Client: The target is CutA, a bacterial divalent-cation tolerance protein: MSEHYVLFITTGSKEEADKISRGLVEDKLAFCVNAIPGIQSTYYWEGKIHVDEEFLLIVKTRKDRYDALETWVKINHSYEVPEIIALPIEQGLPAYLSGIDDWVTKKE

The starting nanobody, numbered sequentially rather than by an antibody scheme, is: EVQLVESGGGQVETGGSLRLSCQASGSPLSLYVMAWFRQRPGKEREFVATIDKDGSIPTYGSSVKGRFTISRDNAKSTVYLQMNSLKPEDTAVYYCYANLSFDSSWGQGTQVTVSS

Folding the sequences together gives this model.
């Protein structure tokens, strides 16, 4: 079973993407966050199809940090039900994976 | 639904210590990732600490790292926040938060005031 996750989180603004990206790394919930602007989100909600422009965050962390990360994001995200999904990282460059381990498990 | 009650707040001098408690009822505490957040005057709620379900992995906000310690005792349905080396900037209402999928809950908060 993989020890590392890649997560996808969507946000509605650059300000929110920057806040979440910085907060997750500073609080050692994630090693790296990529923010992709200009994604188009199409979804069904309340009887209609909606199309919005959003940001996609690609988050790399450990599996054992997921619960803390989800908790943090739920509180700091403007959406009541934010998109937070995770996939296991099956393989990665060993030095990069070690970097994830070192950062998110670093004790104070 | 889980209900949370914080206690242990109060007034303390700079450099002092306080221990906050959060008592859970209505659901087993062991089901939840537990957290502390605080709201300083005129500021948004700020992440303070989280602790996983079995208590093995605490995480801290950058402003409190090294000074605060979160812990939990699932048998007593209680979460603690030990706050040491307190500063005036730590003056805030401290909230306990329980997270389990769609079953999340906030406590009412406890005031901590740190005098200079």
């Amino acid at each position: 079973m993989s020890e590392h996750y890649v997560l996808f989180i969507t946000t509605g603004s650059k300000e929110e993407a920057d806040k979440i990206s910085r907060g997750l790394v500073e609080d050692k919930l994630a090693f790296c966050v990529n923010a992709i602007p200009g994604i188009q989100s199409t979804y069904y909600w309340e009887g209609k199809i909606h199309v919005d422009e959003e940001f996609l965050l690609i988050v790399k962390t450990r599996k054992d940090r997921y619960d803390a990360l989800e908790t943090w994001v739920k509180i700091n995200h403007s959406y009541e039900v934010p998109e937070i999904i995770a996939l296991p990282i099956e393989q990665g460059l060993p030095a990069y994976l070690s970097g994830i381990d070192d950062w998110v498990t670093k004790k104070e | 639904e889980v209900q949370l009650v914080e206690s242990g707040g109060g007034q303390v001098e700079t450099g002092g210590s306080l221990r906050l408690s959060c008592q859970a009822s209505g659901s087993p505490l062991s089901l939840y990732v537990m957290a502390w957040f605080r709201q300083r005057p005129g500021k948004e709620r700020e992440f303070v600490a989280t602790i996983d379900k079995d208590g093995s992995i605490p995480t801290y906000g950058s402003s409190v790292k090294g000074r605060f310690t979160i812990s939990r005792d699932n048998a007593k349905s209680t979460v603690y926040l030990q706050m040491n080396s307190l500063k005036p900037e730590d003056t805030a209402v401290y909230y306990c938060y329980a997270n389990l999928s769609f079953d999340s809950s906030w406590g009412q908060g406890t005031q901590v005031t740190v005098s200079s």

Which site are we considering?

Consultant: A mostly helical patch of CutA, spanning Lys19, Glu26 to Leu29, much of Asp64 to Asn76, and the C-terminal end. All structures and outcomes here are computed, with no experiment behind them. The starting nanobody, our initial reference, has no reliable placement on the target.

Client: What does Asn99Gln + Ser101Lys do?

Consultant: It is predicted to bind worse. Both CDR3 side chains grow longer, but neither design docks convincingly, so contacts cannot explain the loss.

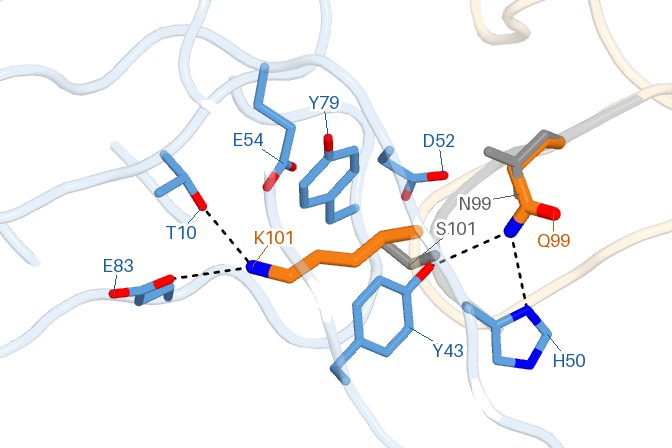
Asn99Gln + Ser101Lys near target Tyr43, His50, Asp52 and Glu54, with old side chains gray, new ones orange and target residues blue. Dashes in these pictures mark polar contacts in a single prediction; the text counts only contacts that most of the models share.

Client: And Val33Tyr + Tyr97Ala?

Consultant: That is expected to hurt. CDR1 gains an aromatic ring and CDR3 loses one, with the placement still uncertain.

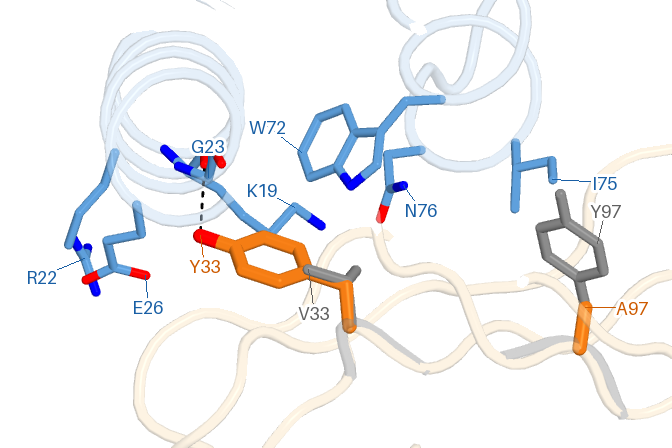
Val33Tyr + Tyr97Ala, with target Lys19, Glu26, Trp72 and Ile75.

Client: How about Val33Ile + Ile57Arg?

Consultant: The prediction is again worse binding. A slightly larger hydrophobic group in CDR1 and a positive charge in CDR2 produce no dependable interface.

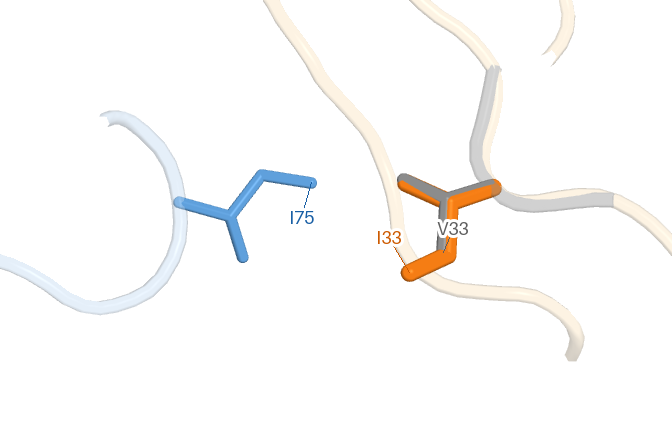
Val33Ile, with target Ile75.

Client: What about Val33Leu + Ser101Tyr?

Consultant: This pair is expected to hurt too. It adds bulk to CDR1 and CDR3 without settling the pose.

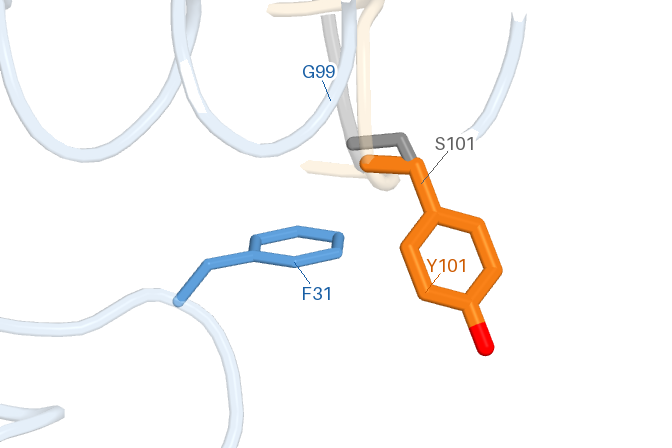
Val33Leu's partner mutation, Ser101Tyr, with target Phe31 and Gly99.

Client: And Val33Tyr + Thr59Asp?

Consultant: It is predicted to bind worse. With a ring in CDR1 and an acid in CDR2, there are still no trustworthy contacts to interpret.

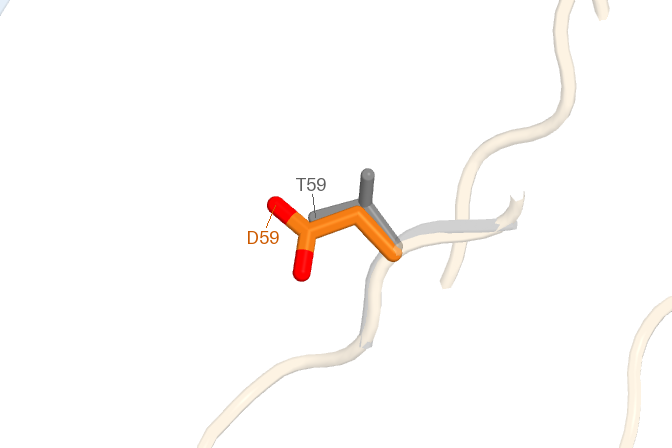
Thr59Asp, with no target residue close enough to draw.

Client: What happens with Tyr97Ala + Phe102Tyr?

Consultant: Worse binding is predicted. CDR3 loses a ring and gains a hydroxyl, but the docking remains unresolved, and the starting design stays the reference.

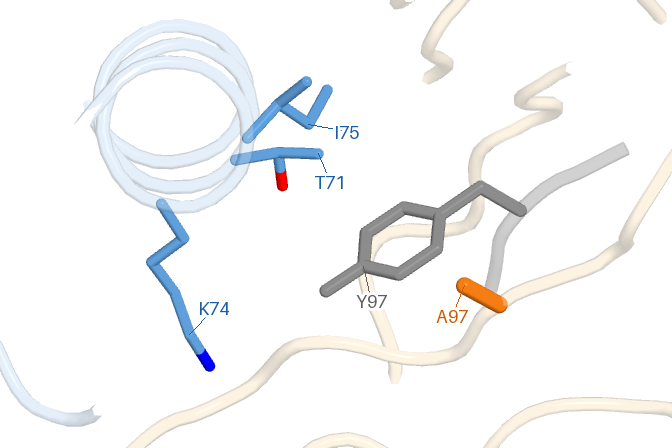
Tyr97Ala, with target Thr71, Lys74 and Ile75.

Client: How does Thr59His + Ser104Asp fare?

Consultant: It is predicted to bind far better and becomes the reference. The nanobody now has a defined pose. Its His59, in CDR2, hydrogen-bonds to the backbone of target Asp27 and Lys28 and to Arg65, while resting against Lys28, Leu29 and Ala68. Its Asp104, in CDR3, only grazes target Lys74. Histidine offers both a flat ring and polar nitrogens, which suits this mixed surface. It probably matters more, though this trial does not separate the mutations.

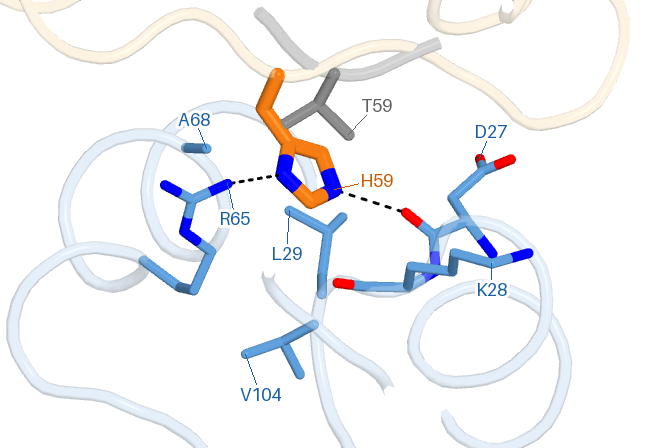
Thr59His, with target Asp27, Lys28, Leu29, Arg65 and Ala68.

Client: From there, what about Tyr97Leu + Asp104Ile?

Consultant: Both are carried forward, as the pair is expected to help. Binder Tyr97 lies against target Thr71 and Ile75, whereas Leu97 keeps only Ile75. Ile104 turns a glancing contact with target Lys74 into packing against both Lys74 and Ile75. Elsewhere, binder His59 gains packing with target Arg65, and binder Phe37 loses target Thr71. The likely benefit is a hydrophobic cover over Ile75 and the lysine's carbon chain.

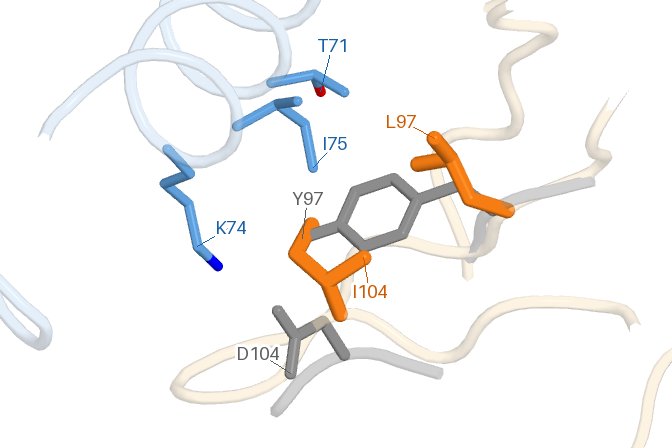
Tyr97Leu + Asp104Ile, with target Thr71, Lys74 and Ile75.

Client: And Ser101His + Asp103Ser?

Consultant: Predicted binding is essentially unchanged, so the reference stands. Binder residue 101 hydrogen-bonds to target Lys74 through its backbone, which either side chain allows. Residue 103 merely brushes that lysine before and after.

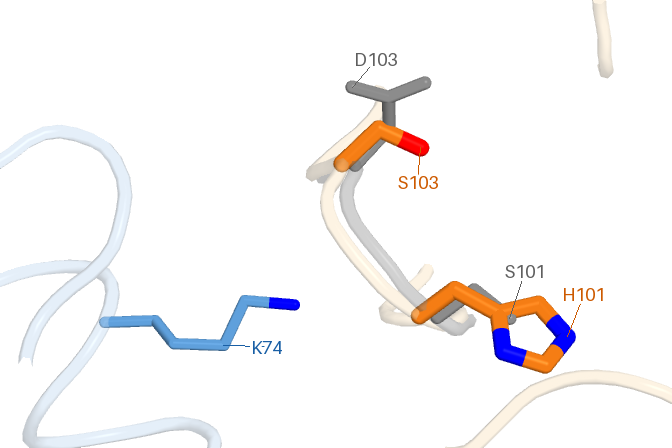
Ser101His + Asp103Ser, with target Lys74.

Client: What does Leu100Asp + Asp103Ser give?

Consultant: It is predicted to bind better and is the new reference. Neither Leu100 nor Asp100 makes a lasting target contact, and Ser103 remains marginal. Binder Ser101, however, gains a hydrogen bond to target Glu70. Meanwhile binder Ser62 loses its bond to the target Glu26 backbone, and binder Asn99 stops packing against Lys74. CDR3 may be settling differently, but the mutated residues' own contacts do not explain the gain.

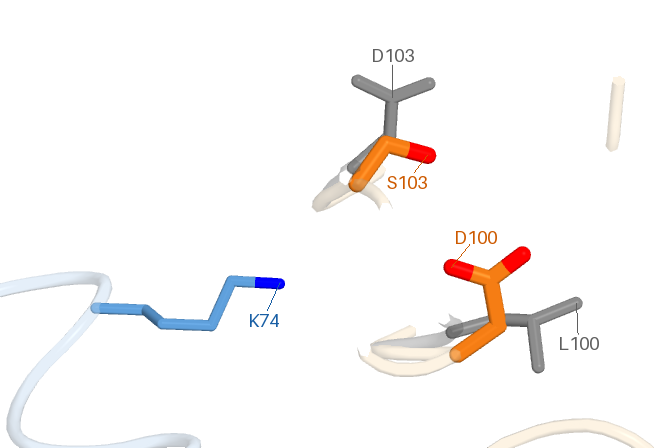
Leu100Asp + Asp103Ser, with target Lys74.

Client: How about Thr50Gly + Ser101Ala?

Consultant: That is expected to hurt badly, and the pose becomes unreliable. In the reference, CDR2's Thr50 sits against target Ala68 and Thr71, while Ser101 bonds to target Glu70 and, through its backbone, Lys74. Glycine removes the packing side chain and alanine removes the hydroxyl. Either loss could be responsible.

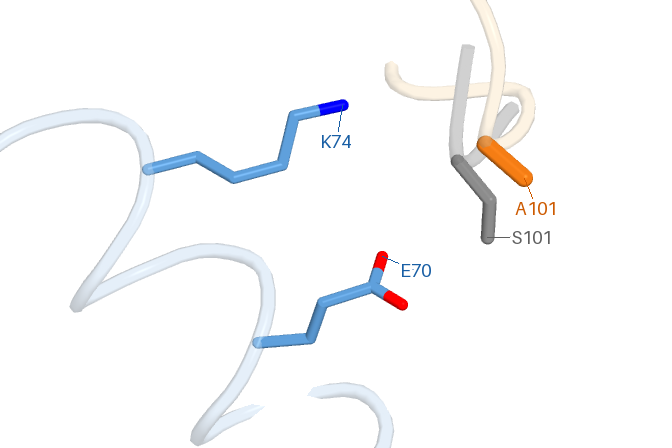
Ser101Ala laid onto the reference pose, with target Glu70 and Lys74.

Client: And Ile57Ser + Phe102Gly?

Consultant: Far worse binding is predicted. Binder Ile57 rests against target Asp64, which serine scarcely reaches. Phe102 only skims target Lys74, and Gly102 makes a backbone hydrogen bond to it. But binder Asn99 and Ser101 both lose their bonds to Lys74, and Ser101 also loses Glu70. Binder Lys65 ends up near target Lys28, bringing two positive charges together. Phenylalanine may help shape CDR3, though the lost CDR2 packing could matter too.

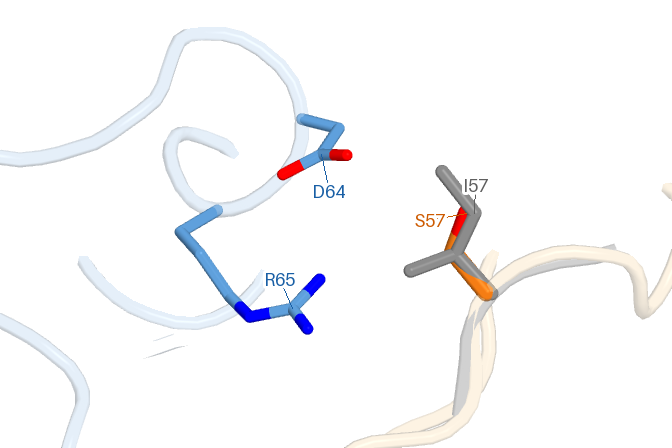
Ile57Ser, with target Asp64 and Arg65.

Client: What about His59Leu + Ser101Tyr?

Consultant: This variant is predicted to bind much worse. Leu59 still lies against target Arg65 and Ala68, but loses histidine's packing with Lys28 and Leu29 and its bonds to the Asp27 and Lys28 backbone. Leucine's side chain cannot hydrogen-bond. Tyr101 trades serine's bonds to target Glu70 and Lys74 for one to Asp67, plus packing against Asp67 and Glu70. Both polar anchors are disturbed, so neither mutation takes the blame alone.

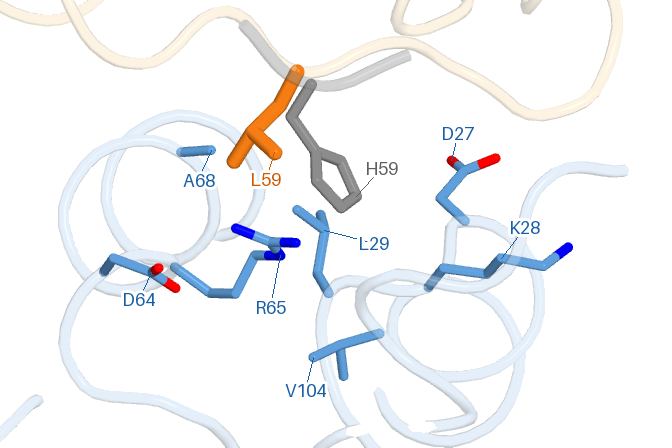
His59Leu, with target Asp27, Lys28, Leu29, Arg65 and Ala68.

Client: How does Val33Leu + Leu97Gly do?

Consultant: It is expected to hurt greatly, leaving no credible pose. In the reference, binder Val33 nestles against target Asp67, and Leu97 against Ile75. Leucine may fit poorly at 33, while glycine at 97 probably opens a gap in the hydrophobic cover.

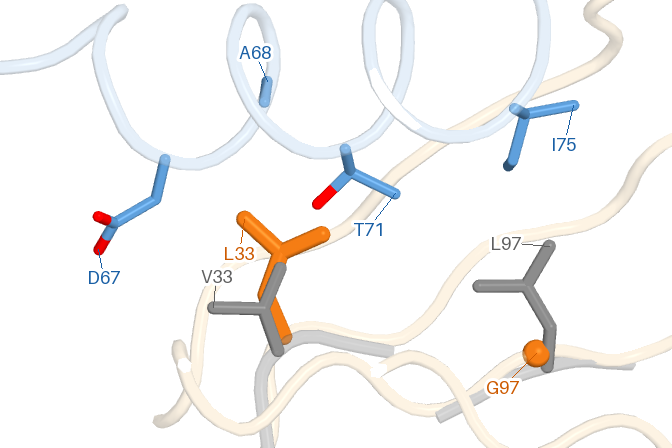
Val33Leu + Leu97Gly, with target Asp67, Ala68, Thr71 and Ile75.

Client: And Asn99Arg + Ile104Thr?

Consultant: The prediction is far worse binding, again without a dependable placement. Binder Asn99 hydrogen-bonds to target Glu70, Thr71 and Lys74. Its compact amide both donates and accepts, whereas the longer arginine only donates and could repel Lys74. Threonine also offers less hydrophobic surface than Ile104 for target Lys74 and Ile75. Both explanations are plausible.

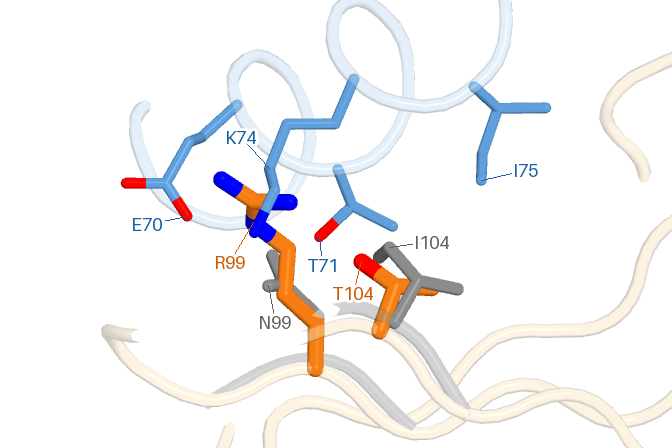
Asn99Arg + Ile104Thr laid onto the reference pose, with target Glu70, Thr71, Lys74 and Ile75.

Client: What does Pro58Thr + Ser103Glu do?

Consultant: It is expected to make little difference, so the reference stays. In CDR2, Thr58 replaces proline's faint contact with target Arg65 with a backbone hydrogen bond. Glu103, like serine, only grazes target Lys74. Binder Ser62 regains its bond to the target Glu26 backbone, but His59 loses its packing with Arg65, so gains and losses may cancel.

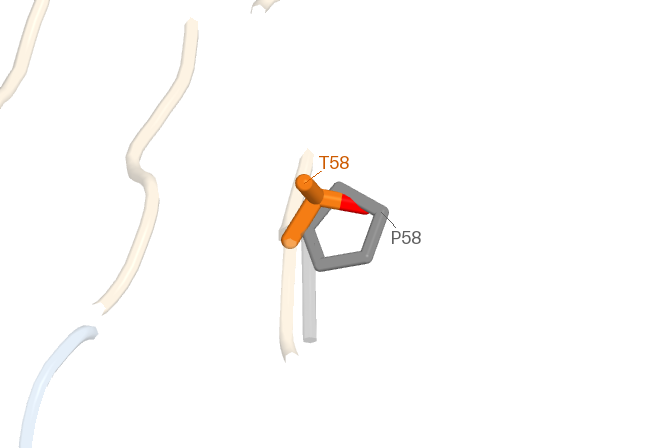
Pro58Thr, with no target residue close enough to draw.

Client: Which design is best overall?

Consultant: The one carrying Thr59His + Tyr97Leu + Leu100Asp + Asp103Ser + Ser104Ile. It has a confidently modelled interface and is predicted to bind far better than the start. Its sequence is: EVQLVESGGGQVETGGSLRLSCQASGSPLSLYVMAWFRQRPGKEREFVATIDKDGSIPHYGSSVKGRFTISRDNAKSTVYLQMNSLKPEDTAVYYCLANDSFSISWGQGTQVTVSS

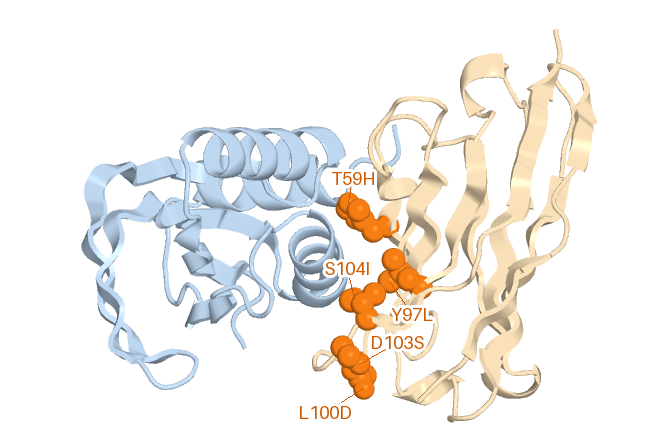
The whole final complex, with the target pale blue, the binder pale orange and side chains that differ from the start as orange spheres.

Client: So what does this target want from a binder?

Consultant: The predictions favor three features. One is histidine at binder position 59, hydrogen-bonding to the target backbone at Asp27 and Lys28 while packing nearby. Another is a hydrophobic cluster around target Ile75, formed by binder Leu97 and Ile104 with framework Phe37 and Trp106. The third is compact polar side chains, binder Asn99 and Ser101, bonding along the target helix from Glu70 to Lys74.

Binder Val33, Thr50 and Ile57 add close packing. The framework contributes as well: Glu44 forms a salt bridge with target Lys19, Phe47 lies against Asp27 and Trp72, Ser62 bonds to Asp27, and Lys65 meets the target's C-terminal tail. Binder position 103 appears to tolerate serine or an acid.

Because the mutations come in pairs, the cautions are tentative. The predictions argue against glycine at binder positions 50, 97 or 102, shrinking Ile57 or Ile104 to a small polar residue, enlarging Val33 or Asn99, and giving up the hydrogen bonds of His59 or Ser101.